Q: What surface of the target does the binder cover?

A: The target is a cyanobacterial lysozyme. The binder, a nanobody, starts out covering an exposed strand and a proline-rich loop. All structures and binding changes here are computational predictions, not observations.

Q: Take this target sequence: MSTWIKETDIAIYLMQGGYWISRITKYPSQTNPKEKVVNIASLKAWFTREDYPRAMTVAIGTGAPEPQPMPPPTPQPMASTVATPVSSRINAAGLAIIKAFEGLATTAYPDPGTGGEPWTIGYGHTSAAGDPKVYPGLKITAAQAEEILKRDLLVFERAVTQSVTRTPTSNQFAALVSFTFNVGPNNLRTSTLLKKHNAGDTAGAAEEFLKWVYAGGRVMAGLERRRKAERALYLGQNYQAFL

And this starting nanobody, our first reference: QVQLQESGGGLVAAGGSLRLSCAASGNIGSIVYSGWYRQAPGKERELVASITAGGSTNYADSVKGRFTISRDNAKNTVYLAMASLKPEDTAVYYCAAGVLLDGGGGGGIGPIEYYWGQGTQVTVSS

The predicted pose of the binder on its target:
């Protein structure tokens, strides 16, 4: 399947098989508003990140019709069940990190940003993660919260197992699961952290945790502590010092 | 992360109608593709209808003229209006979304990432 770049009046597109897989929108230049520009960091990512296929050609021009986005591959039954060979589970140290930084809620509470949905209970559980459905007034015990967390963790454990190409230690696995629980499987998959782990650069991978400390463009002290705990666990060091 | 929640499934007589809803939450400002898929027992999951951020739609031949996909951007919800339902439409219906993560300044980070709902059962009785 060929990979190439298509320019239109409003954007540039990374094309694969007649569909686009990434898009960079043009916007007016601040210094010359009649000129349109693209974000250079985004364009650089198309040529540097390993999860981008490499384009060798560009169709330069305007007036071309807008291409359509790549439709999803349909989930294969075997692909969804491959995650069932999750041979590793997060260890007690990784659970302790998640529990310390997510905090326990035994009564459902609303999203602070919306004042309503989504409702949260336990260790960050929402209805989107699966059963139980979370509604106002729902109450659970601490034991139920831990069982819900262990069930919710399965998807993240699967994501780590599917992403690593070098077998992690129990502590490395737990740190990666805790990280993935917080930042999401897509961020793990595309991270320099994972790349360094898979290359056997455990010291370099450990340092990558410390870069994931931003929310809303600001360094957050709670994320810094969490990343330090995860780094320490990854290295087999005293993670409890950061809890 | 984008979370998708389907609703509106159920049991309906042949010839009847249903409207499925797919509510999106989380980092939803980057959705570039939405689709409805279905999977009957023992069959592969198949596309039913899709709609892009630009408004382009696509329909499976088996549902053309009977089903309509639409989007309400204010509610971050995609709908599948199903009319003239047949027993062959019996399946679990899944919502899918394609998300382009934006690194700021209109640039994409990574290829399109796809998310799926947990599904809603539609059963059409003869």
């Amino acid at each position: 399947m060929s990979t190439w770049i298509k320019e239109t009046d409003i954007a540039i597109y990374l094309m694969q098989g007649g569909y686009w897989i990434s898009r960079i929108t043009k916007y007016p230049s601040q210094t010359n508003p009649k000129e349109k520009v693209v974000n250079i960091a985004s364009l650089k990512a198309w040529f540097t990140r390993e999860d981008y296929p490499r384009a060798m050609t560009v169709a330069i021009g305007t007036g071309a019709p807008e291409p359509q986005p790549m439709p999803p591959p349909t989930p294969q039954p075997m692909a969804s069940t491959v995650a069932t060979p999750v041979s590793s589970r997060i260890n007690a140290a990784g659970l302790a990190i998640i529990k310390a930084f997510e905090g326990l809620a035994t009564t459902a509470y609303p999203d602070p940003g919306t004042g309503g949905e989504p409702w949260t209970i336990g260790y960050g559980h929402t209805s989107a993660a699966g059963d139980p459905k979370v509604y106002p007034g729902l109450k659970i015990t601490a034991a139920q919260a831990e069982e819900i967390l262990k069930r919710d963790l399965l998807v993240f454990e699967r994501a780590v197992t599917q992403s690593v190409t070098r077998t992690p230690t129990s502590n490395q696995f737990a740190a990666l699961v805790s990280f993935t629980f917080n930042v999401g499987p897509n961020n793990l998959r595309t991270s320099t952290l994972l790349k360094k782990h898979n290359a056997g650069d455990t010291a370099g991978a450990a340092e990558e945790f410390l870069k994931w400390v931003y929310a809303g463009g600001r360094v957050m002290a709670g994320l810094e502590r969490r990343r330090k705990a995860e780094r320490a666990l990854y290295l087999g060091q005293n993670y409890q010092a950061f809890l | 992360q984008v979370q998708l929640q389907e609703s509106g499934g159920g049991l309906v007589a042949a010839g009847g109608s249903l409207r499925l809803s797919c509510a999106a939450s989380g980092n939803i400002g980057s959705i570039v593709y939405s689709g409805w898929y279905r999977q009957a027992p023992g069959k592969e999951r198949e596309l039913v209808a899709s709609i892009t951020a630009g408004g382009s739609t696509n329909y499976a031949d088996s549902v053309k003229g009977r089903f309509t996909i639409s989007r309400d951007n204010a509610k971050n919800t995609v709908y599948l209006a199903m009319a003239s339902l047949k027993p062959e439409d019996t399946a679990v219906y899944y919502c899918a979304a394609g998300v382009l993560l934006d690194g700021g300044g209109g640039g994409g980070i990574g290829p399109i990432e796809y998310y799926w709902g947990q599904g809603t059962q539609v059963t059409v009785s003869s």

Numbering runs sequentially along each chain, not by an antibody scheme. Is the binder predicted to be weaker or stronger with the CDR3 edits I109G and I112G?

A: Much weaker, with no reliable pose. Binder I109 only grazes the target, but I112 rests against target W20, I21 and P69 and pairs backbones with I21. Glycine removes that hydrophobic contact and loosens the chain, a likely cost, though neither edit is tested alone.

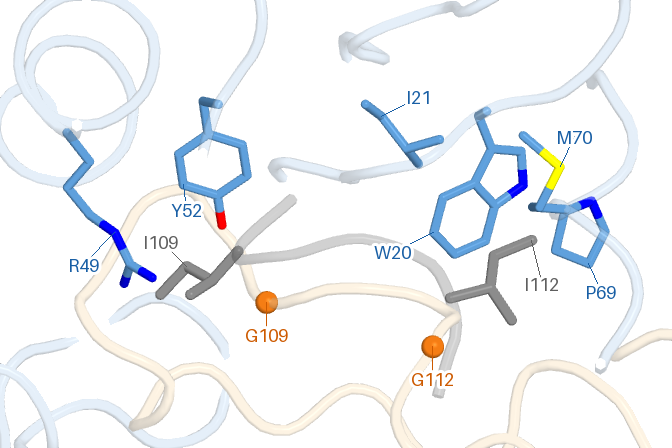
I109G and I112G near target W20, I21, Y52 and P69, with old side chains gray, new ones orange and target residues blue. Dashes in these pictures mark polar contacts in a single prediction; the description keeps to bonds found in a majority of the models.

Q: True or false: the I109D, G110Q variant and the reference are predicted to bind about equally?

A: False; the variant is predicted to bind better and becomes the reference. The pose shifts. Where isoleucine hardly touched, binder D109 hydrogen-bonds to target S22, W46 and Y52, all donors suited to a carboxylate. Binder Q110 trades glycine's backbone bond to target Y52 for backbone pairing with R23 and hydrogen bonds to R23 and T25. The pair seems to satisfy a polar patch.

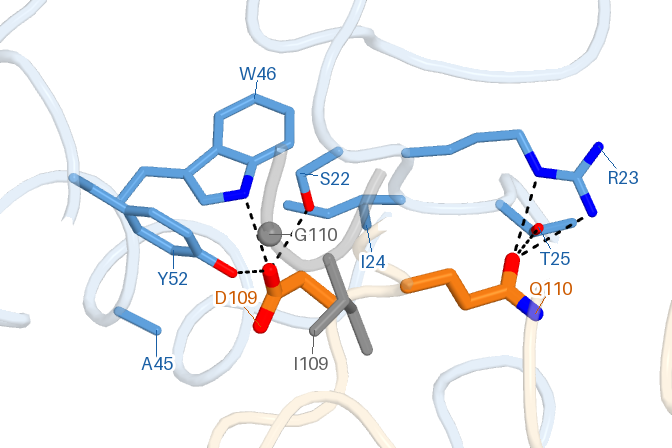
I109D and G110Q near target S22, R23, T25, W46 and Y52.

Q: What's the verdict on V32Q, T52Y and G108A?

A: Unfavourable, with far weaker predicted binding and no trustworthy pose. In the reference, binder V32 in CDR1 leans on target W20, T52 in CDR2 bonds to target Q68 and touches P69, and the G108 backbone bonds to target S42. Added polarity at 32 or bulk at 52 could disrupt this fit.

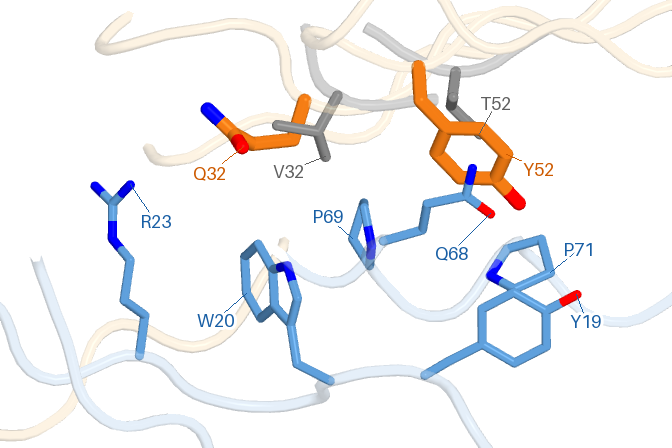
T52Y and V32Q near target W20, Q68 and P69.

Q: Weaker or stronger with N27Y, S56G, G107Y and Y114L?

A: Far weaker in the prediction, which settles on no pose. Binder N27 and S56 had only glancing contacts. However, G107 bonded through its backbone to target S42, where tyrosine may not fit, and Y114 lay along target P71, P72 and P73 while bonding to the M70 backbone. Leucine has neither its ring nor its hydroxyl.

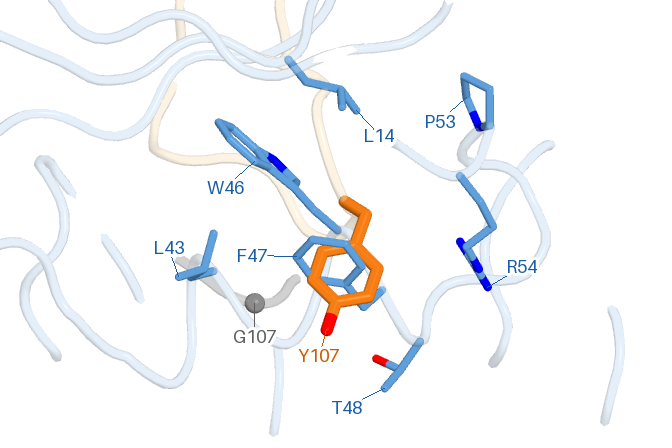
G107Y, laid onto the earlier pose, near target L43, W46 and F47.

Q: Claim: T52N, S56L and Y114M leave binding about the same. True or false?

A: False; predicted binding is much worse, without a dependable pose. Binder S56 contributed little, but T52's contacts with target Q68 and P69 are at stake, and Y114 again loses its ring. Aromatic faces stack well on prolines, which flexible methionine may imitate poorly.

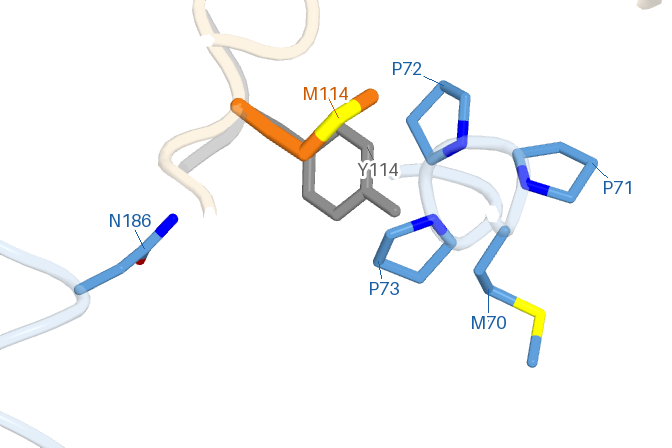
Y114M, laid onto the earlier pose, near target M70, P71, P72 and P73.

Q: What's the verdict on S30A, G108A, Q110L and Y115M?

A: Unfavourable: predicted binding drops sharply. Binder positions 30 and 115 lose faint contacts, and 108 loses its bond to target S42. Binder L110 gives up the bonds to target R23 and T25 and touches W212 instead, while D109 lets go of target S22. Disruption of this polar network is a plausible cause.

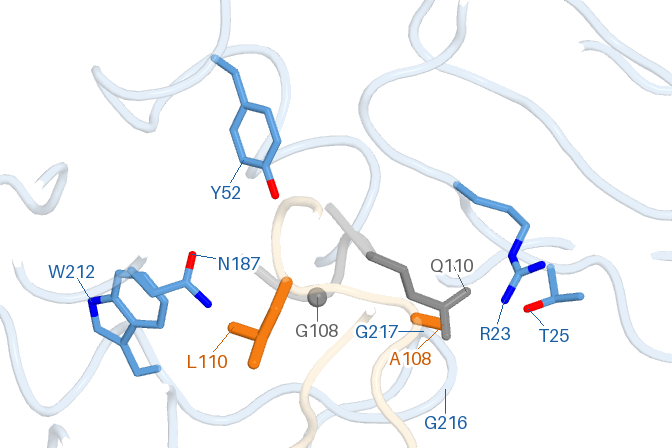
Q110L and G108A near target R23, T25 and W212.

Q: Weaker or stronger with Y33H and P111G?

A: Much weaker, as modelled, and the pose is uncertain. Binder Y33 covered target P69, P71 and P72, and histidine offers a smaller, more polar ring. Binder P111 only brushed the target, but its rigidity may help shape CDR3. Either loss could matter.

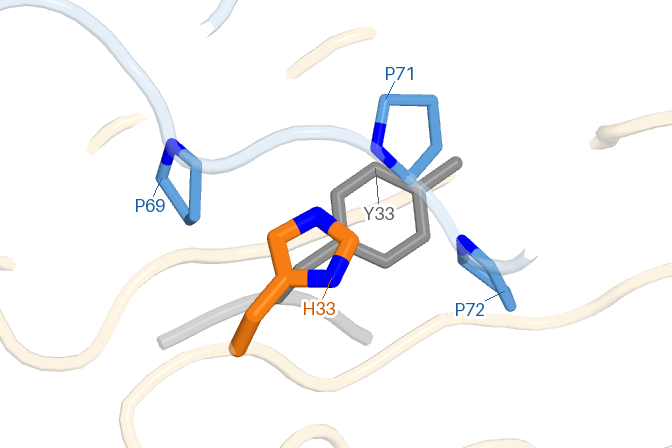
Y33H beside target P69, P71 and P72.

Q: True or false: the S30G, T52S, G107S, Y115R variant matches the reference?

A: False; it is predicted to bind far worse, with no clear pose. Binder S30 and Y115 were marginal contacts. Serine at 52 drops a methyl group near target P69, and at 107 it may disturb the backbone bonding to target S42. The four effects cannot be separated.

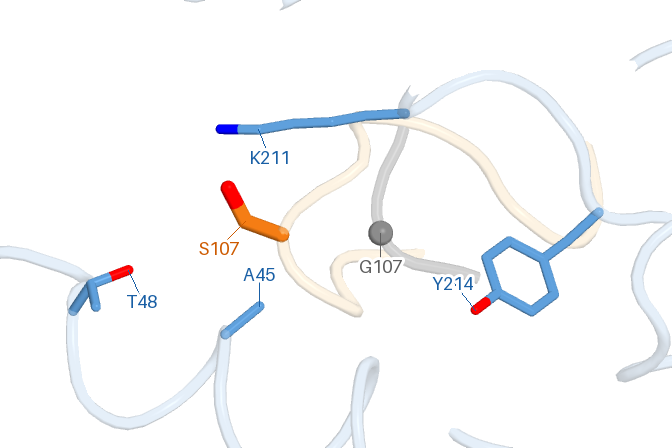
G107S near target A45, T48, K211 and Y214.

Q: What's the verdict on V32G and Y33D?

A: Unfavourable, with a large predicted loss and no credible pose. Glycine strips away the side chain that met target W20, and aspartate puts a charge where a ring covered the target's prolines. Both seem poor partners for this nonpolar surface.

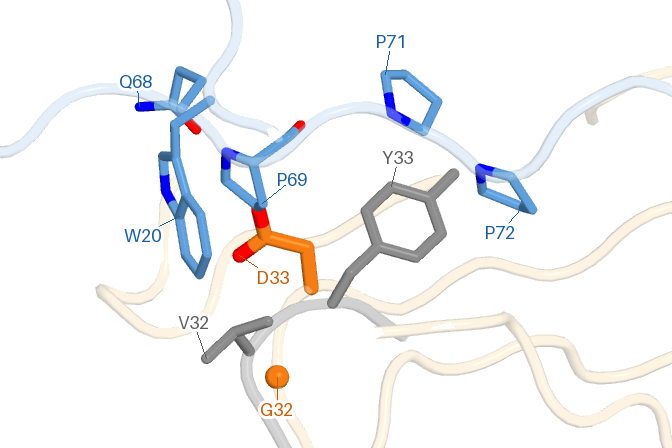
Y33D and V32G, laid onto the earlier pose, near target W20, P69, P71 and P72.

Q: Weaker or stronger with V32A, S56Y and G108F?

A: Stronger, by prediction, so this becomes the reference. In a shifted pose, binder A32 keeps target W20 and adds P69, and Y56 lies against target Q68, which serine scarcely reached. Binder F108 loses the backbone bond to target S42 and only skims the surface, while D109 gains such a bond. The broader contact at 56 may help, but no edit earns sole credit.

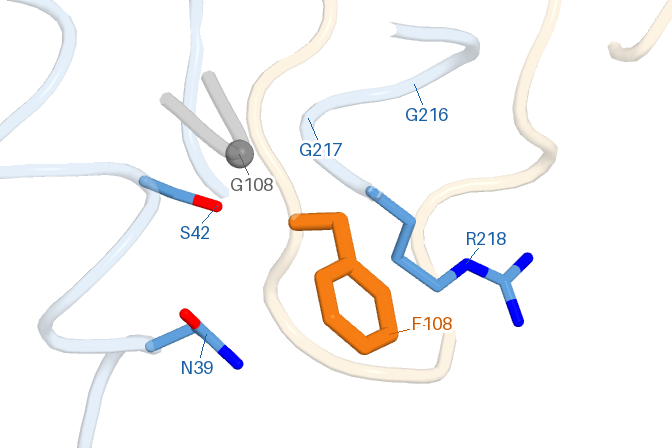
G108F, with the old binder laid onto the new pose, near target N39 and S42.

Q: Claim: A32V, L100T, G105S and F108G make little difference. True or false?

A: False; predicted binding improves, and this is the new reference. Binder 32 and 108 regain their starting residues, so the previous gain needs neither A32 nor F108 to persist. Binder T100 touches target W20 as leucine did, and S105 just reaches target Y27. The pose shifts, bringing binder Y37 onto target T74 and bonding the G106 backbone to target N39. The edited residues' own contacts explain little.

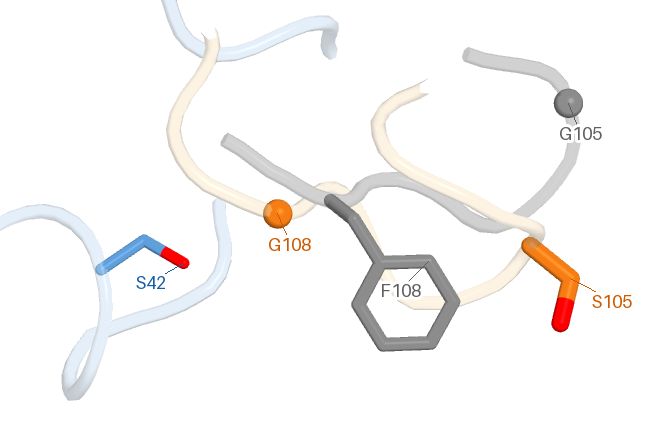
F108G and G105S, with the old binder laid onto the new pose, near target S42.

Q: What's the verdict on Y33W and G108A?

A: Unfavourable; modelled binding is far weaker. Binder W33 meets the same three target prolines, and A108 is as peripheral as glycine, so their contacts don't explain it. The pose does move, breaking the binder's links to target T74 and N39.

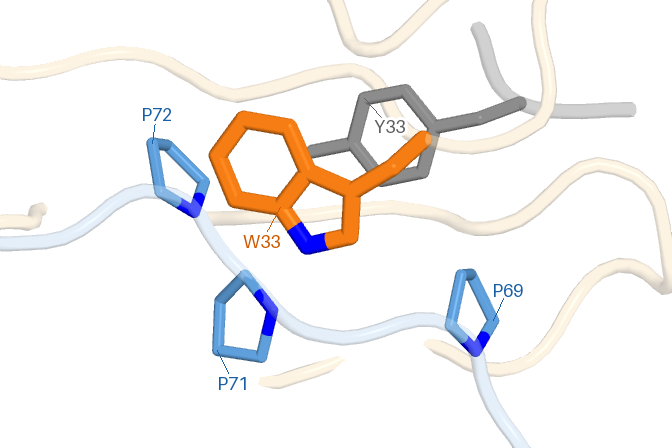
Y33W beside target P69, P71 and P72.

Q: Weaker or stronger with D109N, Q110L and E113Q?

A: Predicted to be much weaker. Binder N109 keeps bonds to target Y52 but loses S22, S42 and W46. Binder L110 abandons target R23 and T25 for a backbone bond to Y52, and Q113 loses glutamate's bond to target T192. Amides accept hydrogen bonds less strongly than carboxylates, and leucine's side chain makes none, which may explain the loss.

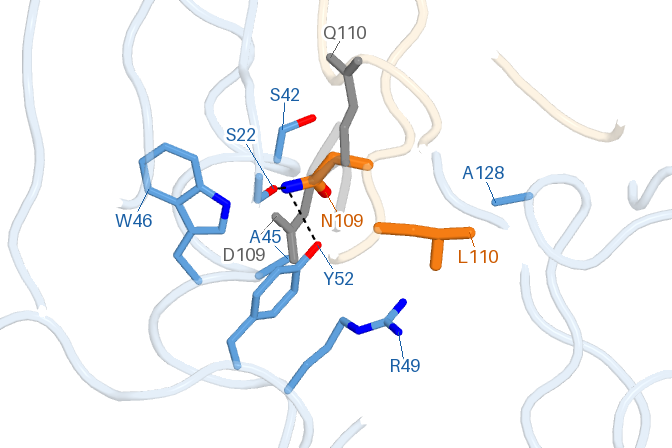
D109N and Q110L, with the old binder laid onto the new pose, near target S22, S42, W46 and Y52.

Q: True or false: the T100L, Q110G, I112L variant binds about as well as the reference?

A: False; its computed binding is far worse. Binder L100 adds target R23, and L112 keeps isoleucine's contacts and adds target M70. Binder G110 still pairs backbones with target R23 but has no side chain to bond to R23 or T25. As the pose shifts, CDR3 also loses bonds from 106, 107 and 109. Extra packing apparently doesn't compensate.

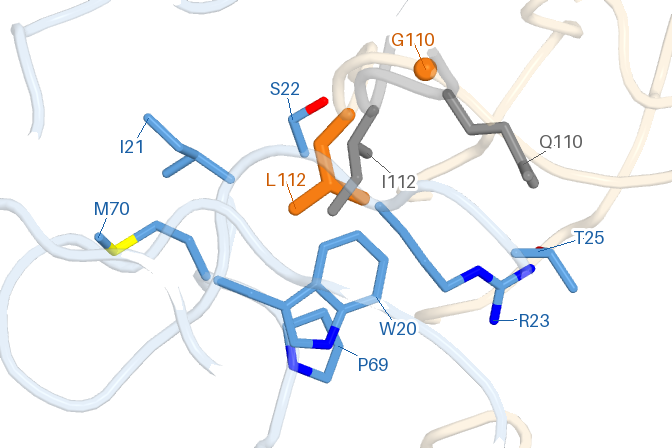
I112L and Q110G near target W20, I21, R23, T25 and M70.

Q: What's the verdict on D109E and Q110Y?

A: Unfavourable, with much weaker predicted binding. Binder E109 keeps the charge but makes only a backbone bond to target Y52. Binder Y110 leaves target R23 and T25 to lie against R49 and W212. The longer acid, the bulky ring or both seem to misfit the polar patch.

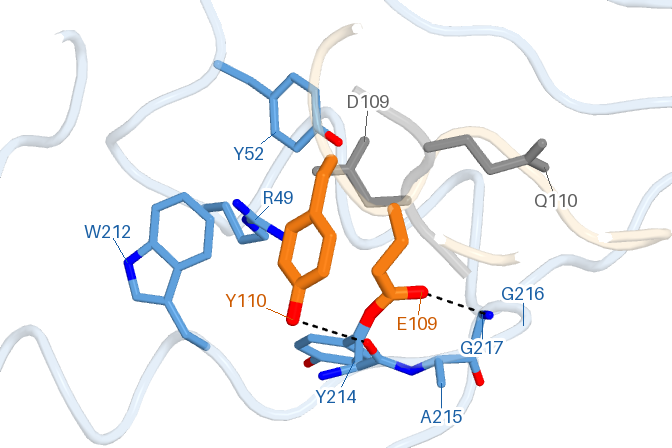
D109E and Q110Y, with the old binder laid onto the new pose, near target R49, Y52 and W212.

Q: Which design comes out best?

A: The last reference, which differs from the start by S56Y, L100T, G105S, I109D and G110Q. It is predicted to bind far better than the start, with a confidently modelled interface.

Its sequence: QVQLQESGGGLVAAGGSLRLSCAASGNIGSIVYSGWYRQAPGKERELVASITAGGYTNYADSVKGRFTISRDNAKNTVYLAMASLKPEDTAVYYCAAGVTLDGGSGGGDQPIEYYWGQGTQVTVSS

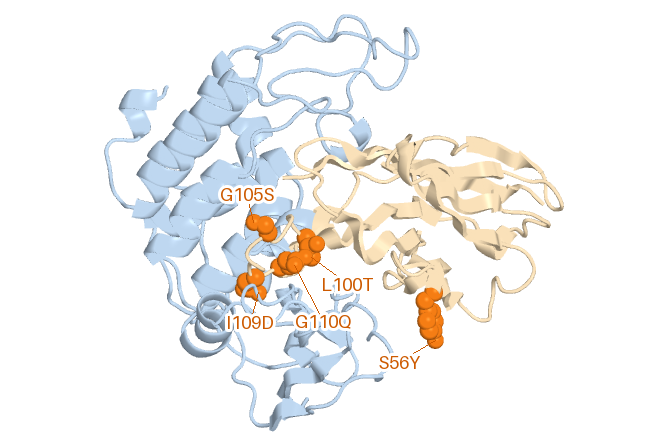
The final complex, with the target pale blue, the binder pale orange and side chains that differ from the start as orange spheres.

Q: What does this target want from a binder?

A: The predictions favor a short acid, D109, facing target S22, W46 and Y52, next to a polar Q110 bonding to target R23 and T25. They favor hydrophobic I112 and a small nonpolar residue at 32 against target W20, tyrosines at 33 and 114 along the target's prolines, and T52 and Y56 beside target Q68. Glycines at 106 and 107 let the backbone reach target N39 and S42.

Because the edits come in groups, individual roles remain inferences. Still, the predictions argue against replacing the D109 and Q110 pair, even with similar residues, swapping out the proline-facing tyrosines, changing T52 or G107, or stripping the hydrophobic side chains from around target W20.